Q: What is the target, and where does the antibody meet it? These are the starting sequences.

Target: MTTIDEAKNMRSGINVEGTVERKSEVRNVNTKAGSTVDVADAMLVDNGMEIKITLWAEDANNIQNGDKIKIENGYTNEFKGEVQLGKGKFGKLEKI

Antibody Fv: VH: EVQLVQSGAEVKKPGESLKISCKGSGYTFARHDIGWVRQMPGKGLEWMGMIQLPVSNTYYSEKFKVQVTISADKSISTAYLQWSSLKASDTAMYYCARQLLRKREPRDYWGQGTLVTVSS VL: DIVMTQTPLSLSVTPGQPASISCRSSQSLDPYDFGNALHWYLQKPGQSPQLLIYEVSNRASGVPDRFSGSGSGTDFTLKISRVEAEDVGVYYCMQDLGVIRTFGQGTKVEIK

In silico complex, binder last:
Amino acid sequence: MTTIDEAKNMRSGINVEGTVERKSEVRNVNTKAGSTVDVADAMLVDNGMEIKITLWAEDANNIQNGDKIKIENGYTNEFKGEVQLGKGKFGKLEKI
Amino acid sequence: EVQLVQSGAEVKKPGESLKISCKGSGYTFARHDIGWVRQMPGKGLEWMGMIQLPVSNTYYSEKFKVQVTISADKSISTAYLQWSSLKASDTAMYYCARQLLRKREPRDYWGQGTLVTVSS
Amino acid sequence: DIVMTQTPLSLSVTPGQPASISCRSSQSLDPYDFGNALHWYLQKPGQSPQLLIYEVSNRASGVPDRFSGSGSGTDFTLKISRVEAEDVGVYYCMQDLGVIRTFGQGTKVEIK
Repeated sequence: MTTIDEAKNMRSGINVEGTVERKSEVRNVNTKAGSTVDVADAMLVDNGMEIKITLWAEDANNIQNGDKIKIENGYTNEFKGEVQLGKGKFGKLEKI
Repeated sequence: EVQLVQSGAEVKKPGESLKISCKGSGYTFARHDIGWVRQMPGKGLEWMGMIQLPVSNTYYSEKFKVQVTISADKSISTAYLQWSSLKASDTAMYYCARQLLRKREPRDYWGQGTLVTVSS
Repeated sequence: DIVMTQTPLSLSVTPGQPASISCRSSQSLDPYDFGNALHWYLQKPGQSPQLLIYEVSNRASGVPDRFSGSGSGTDFTLKISRVEAEDVGVYYCMQDLGVIRTFGQGTKVEIK
């Protein structure tokens, strides 16, 4: 299990747990492939540490503030200087 | 200054074992990932696998996952690549490399390479 | 594993002329337009490889601005606006979308 601060420096293979806080409203956005997808942002919080997470598709709608989640084999990206965690193409996200 | 220094060249026979090393200095070794890359004579780069040192997880390319073992000793800032039984087809240059980080402007670091020659 | 395919495999360039190298992945490297998992490396003769471009389009430290990268999805391009003698070597694309990384075959760039 990776700590949130460790995850901020990693690119992939990230295994973290935490509580969802400050979830944004769900937005529907266009992809480069010409389709649309739901997205929401939130914070994943554990042991006084936090990282921005991006919730895509069904996760954007199913995950709510206060949920405890686990991300396995997660992936980070950087947008406007901020590291953002997601489950990525190969990971999974589940309530625990 | 960040450096990755690899063990010296090896001349081996088929069937022999080998463990080569990659020692990191100038940074916090246990906070980074170390990858291994093979380059056969006159050929391109092949990513073999890596060790994620914060948690000591290892990942291997499908081609290499039963061929080699990747490990590390954090107490001496050293990663290893090892074979239990070398083949002539293992003749190659082997590089270790520190994998890219997310939060910093990337500057990668590679070892100088270890030439392994396996011949009867 | 994701297969990376480079074209051309060899390129002979008159000094001062542009060069372009293509890299194609066997699957998309940017699901939801959120991926930047494509990088370029240069291996000069007799040297270890070195990072040239990271995350599609960002130049690594010390890389001249004549190098540029672009692309998305499965199709990526490295361009050299004016090839110089010091640019000779083998160029590789590499993907790190997950924990398994893969290199392209390499493109050898020579001066003619």

A: It is a single-strand DNA-binding protein (RPA), or one domain of it. The site spans several strands, neighboring loops and part of a helix. The structures and effects described here are a structural model's predictions, plausible but unmeasured. HC and LC mark the antibody's heavy and light chains, unmarked residues are the target's, and numbering is sequential along each chain.

Q: What happens with HC P54->K and LC G98->Y?

A: Predicted affinity decreases sharply, so the parent stays. HC P54 grazed E6, and the LC G98 backbone hydrogen-bonded to S12. The mutant cannot be placed reliably, so neither mutation can be singled out.

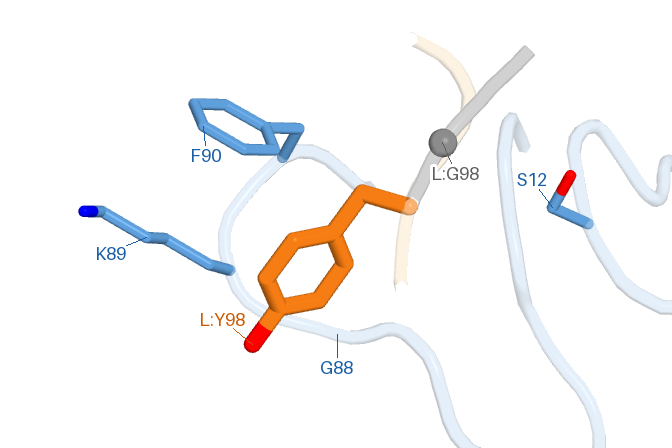
LC G98->Y near S12, K89 and F90, with the old residue gray, the new one orange and target residues blue. Here and below, any dashes link polar atoms that lie close in one sampled model; the text goes by what most predictions agree on, which may be fewer bonds.

Q: And LC F34->M?

A: Predicted affinity increases, and this becomes the parent. Phenylalanine lay against W56, N77 and Q84; methionine keeps W56 and reaches G86, perhaps because its flexible chain fits more easily. LC D33 also gains a salt bridge with K32, and HC R102 no longer sits near the like-charged R11.

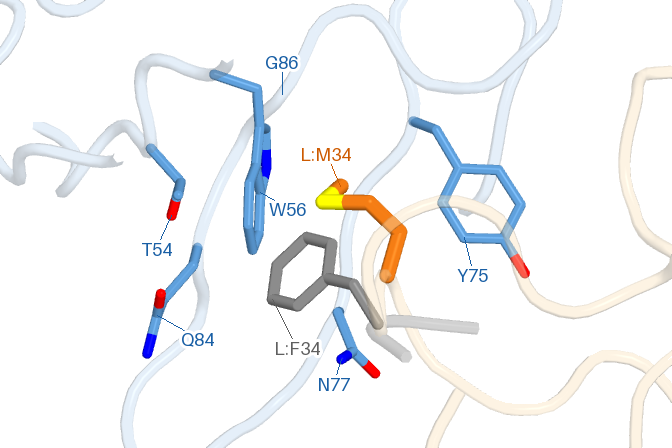
LC F34->M beside W56, N77, Q84 and G86.

Q: What does LC Y32->R do?

A: It is expected to reduce affinity and is dropped. Tyrosine covered V37 and W56, whereas arginine contacts only W56, which LC M34 now loses. This nonpolar patch seems to prefer a ring to a charge.

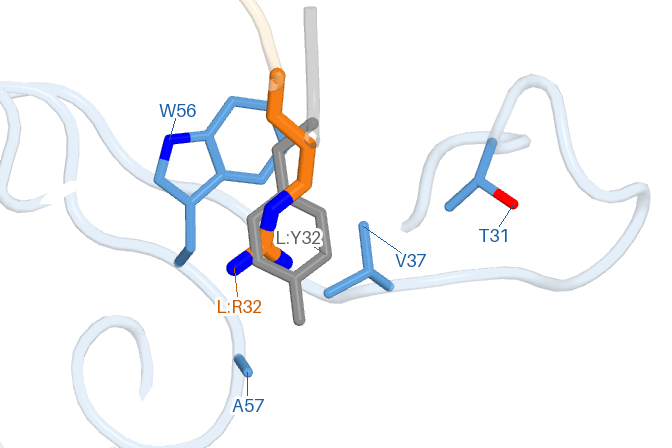
LC Y32->R beside V37 and W56.

Q: How about LC M34->F with LC D96->S?

A: The pair is expected to reduce affinity greatly, and neither is kept. Phenylalanine trades W56 and G86 for Y75, N77 and Q84. Serine gives up aspartate's salt bridge with R11 and only brushes Y75. Both mutations may contribute.

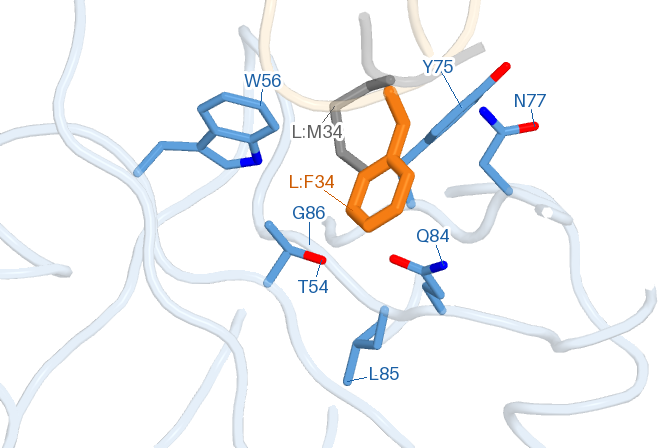
LC M34->F among W56, Y75, N77, Q84 and G86.

Q: What about HC R102->E?

A: Predicted affinity decreases steeply, so arginine stays. It hydrogen-bonds to T76 and the backbones of K8 and M10, while lying along T76, N77, E78 and V83. Glutamate merely skims N9, and neighboring HC L101 loses its packing. A shorter, negative side chain probably fails because it cannot donate those hydrogen bonds.

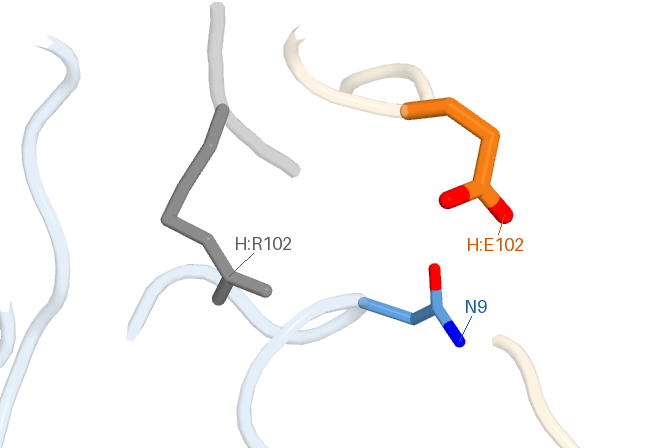
HC R102->E near N9, with the parent laid onto the mutant's pose.

Q: And HC P54->I?

A: This is expected to enhance affinity and is carried forward. Proline rested on E6 and M10; isoleucine rests on E6 and N9. Its branched, nonpolar chain may fit the helix better, enough to offset losing the salt bridge between LC D33 and K32.

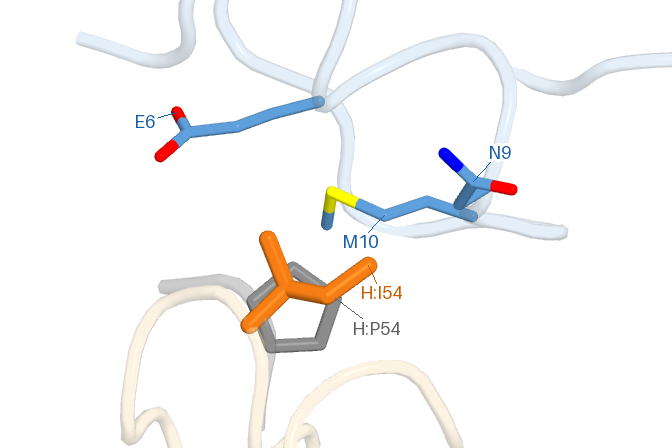
HC P54->I beside E6, N9 and M10.

Q: What does LC D96->S do alone?

A: Predicted affinity decreases, and aspartate is retained. The R11 salt bridge again gives way to a faint contact with Y75, and HC R102 ends up near R11. The target's positive charge apparently needs an acidic partner here.

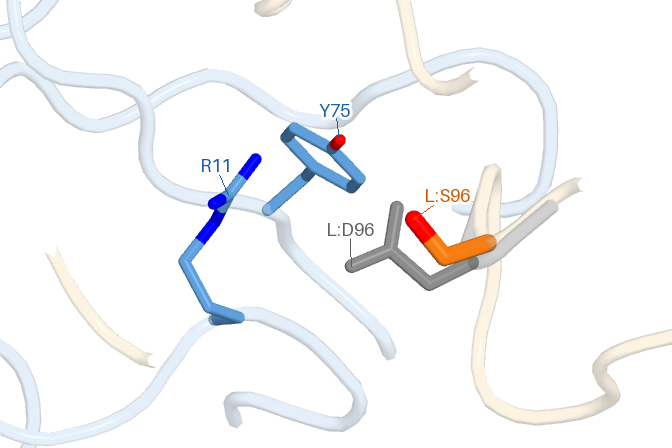
LC D96->S beside R11 and Y75.

Q: How does HC I54->S fare?

A: There is a large decrease in predicted affinity, so isoleucine remains. Packing against E6 and N9 disappears, and serine finds no lasting contact. It is probably too small to cover this surface.

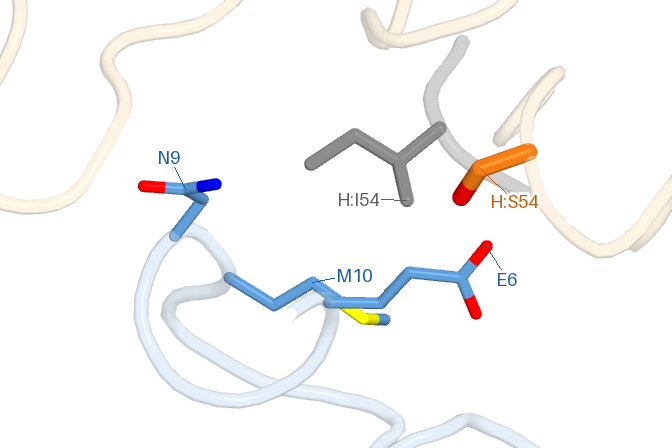
HC I54->S beside E6, N9 and M10.

Q: And HC R104->Y?

A: It is expected to reduce affinity, leaving the parent unchanged. Arginine made hydrogen bonds to E78 through its own backbone, and to the backbone of G81. Tyrosine holds no stable contact, and HC R102 loses N77, suggesting that the loop is disturbed.

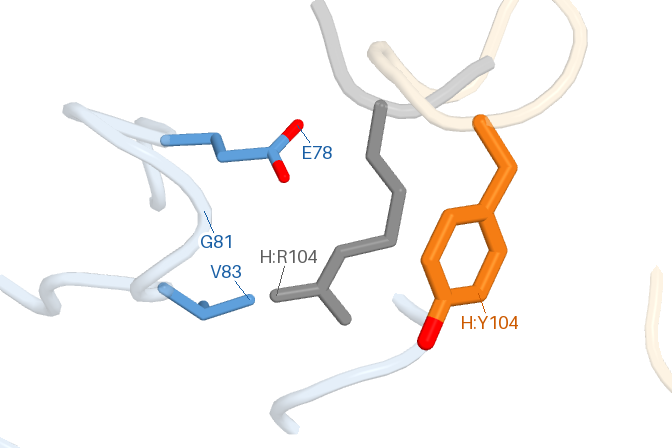
HC R104->Y near E78, G81 and V83.

Q: What about LC M34->W with LC L97->A?

A: Predicted affinity increases, and both enter the parent. Methionine contacted only W56, while tryptophan spreads across W56, Y75, T76, N77, Q84, L85 and G86. Alanine surrenders most of leucine's packing on K89 and F90, but LC I2 gains K89, LC P31 gains G88, and HC R102 forms a salt bridge with E78. The broad ring is a plausible contributor, though the two mutations' effects cannot be separated.

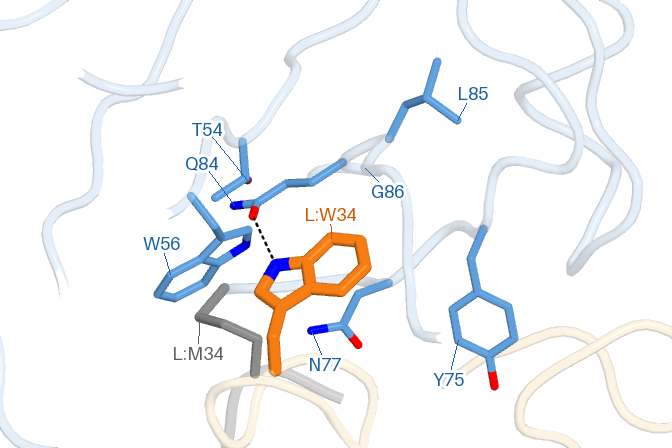
LC M34->W among W56, Y75, N77, Q84, L85 and G86.

Q: And LC P31->D with LC V99->T?

A: Together they are expected to reduce affinity substantially, and both are discarded. Local contacts don't explain it: aspartate keeps G88 and K89 and adds a hydrogen bond to the K89 backbone, while threonine keeps S12. The cost may lie elsewhere, as HC R102 loses its T76 packing and E78 salt bridge.

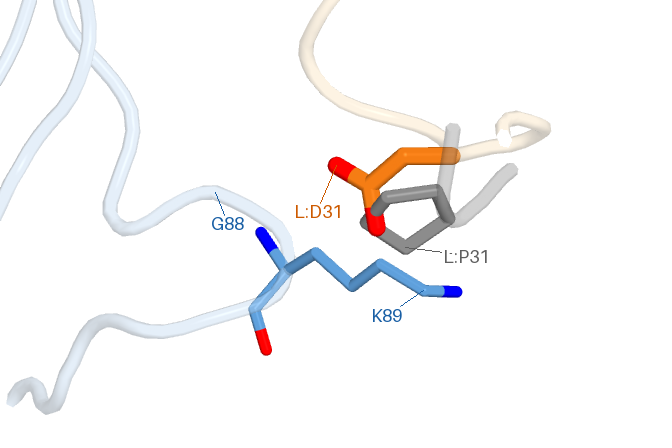
LC P31->D beside G88 and K89.

Q: What does HC R104->N do?

A: Predicted affinity is essentially unchanged, and the parent stays. Asparagine loses the backbone hydrogen bond to E78 and makes no persistent contact, while HC R102 loses several. HC K103 picks up E78, however, which may compensate. Arginine thus seems replaceable here, though not by every residue.

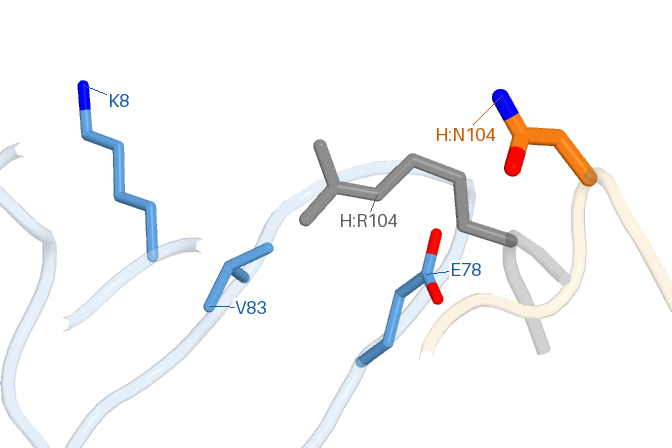
HC R104->N near K8, E78 and V83.

Q: How about LC G35->L with LC A37->L?

A: Predicted affinity decreases, so the small residues stay. Both leucines press against Y75, which alanine only grazed, and LC L35 also reaches N77. But glycine's backbone hydrogen bond to R11 disappears, as does HC R102's packing on T76 and N77. The added bulk may displace more useful contacts.

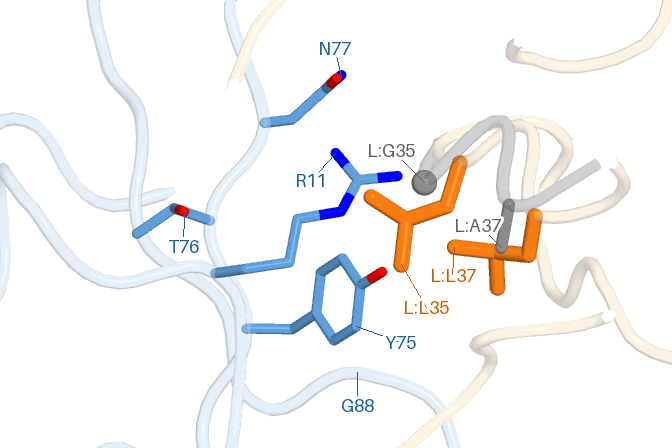
LC G35->L and LC A37->L near R11, Y75, T76 and N77.

Q: And LC D96->G?

A: This mutant is expected to reduce affinity and is set aside. Aspartate paired with R11 and hydrogen-bonded to Y75 through both side chain and backbone; glycine scarcely reaches Y75. LC E55 gains a salt bridge with R11, apparently an insufficient substitute.

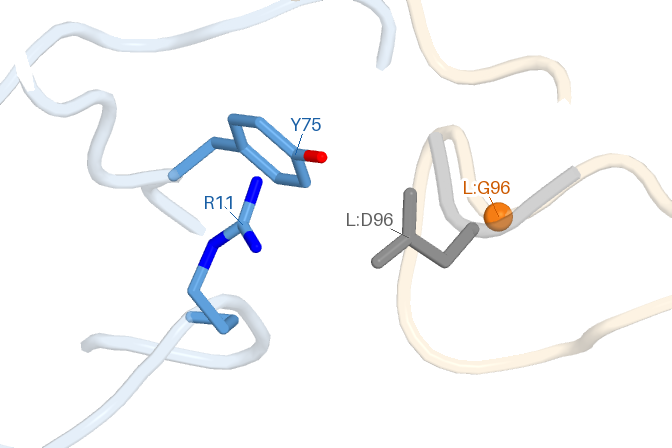
LC D96->G beside R11 and Y75.

Q: What happens with LC L29->Q?

A: Predicted affinity decreases, and leucine is kept. Either residue only brushes K89, so direct contacts explain little. LC P31 loses G88, hinting that leucine supports the loop's shape.

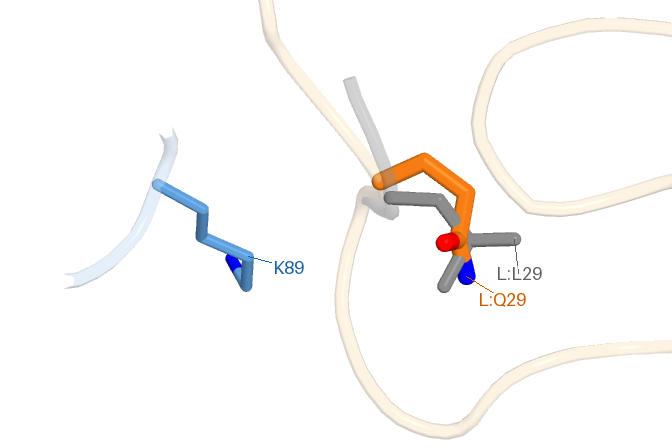
LC L29->Q near K89.

Q: Which design comes out best overall?

A: The one carrying HC P54->I, LC F34->W and LC L97->A, a combination expected to enhance affinity greatly over the start.

Its sequence: VH: EVQLVQSGAEVKKPGESLKISCKGSGYTFARHDIGWVRQMPGKGLEWMGMIQLIVSNTYYSEKFKVQVTISADKSISTAYLQWSSLKASDTAMYYCARQLLRKREPRDYWGQGTLVTVSS VL: DIVMTQTPLSLSVTPGQPASISCRSSQSLDPYDWGNALHWYLQKPGQSPQLLIYEVSNRASGVPDRFSGSGSGTDFTLKISRVEAEDVGVYYCMQDAGVIRTFGQGTKVEIK

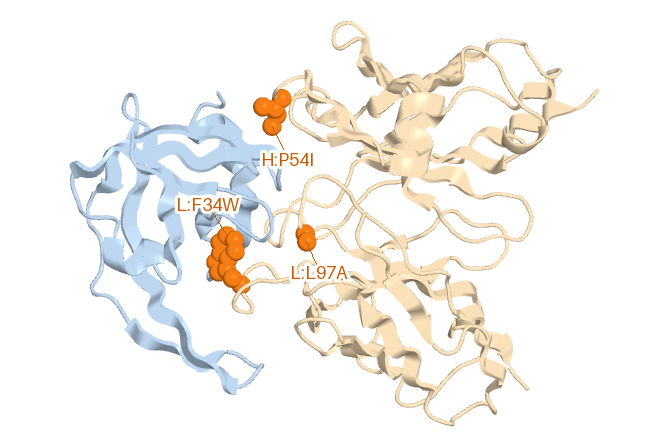
The final complex, with the target pale blue, the antibody pale orange and side chains that differ from the start as orange spheres.

Q: So what does this target want from a binder?

A: The predictions favor arginine at HC 102, donating hydrogen bonds to K8, M10 and T76, and aspartate at LC 96, facing R11. They favor a branched, nonpolar residue at HC 54 against the helix, and an aromatic ring at LC 32 over V37 and W56. At LC 34, methionine is preferred to phenylalanine, and tryptophan does better still when accompanied by alanine at LC 97.

They disfavor reversing the charge at HC 102, removing it at LC 96, shrinking HC 54 to serine, and placing tyrosine at HC 104 or glutamine at LC 29. Paired leucines at LC 35 and 37 also fare poorly, as does LC D31 with LC T99: a new local contact may not repay what is lost elsewhere.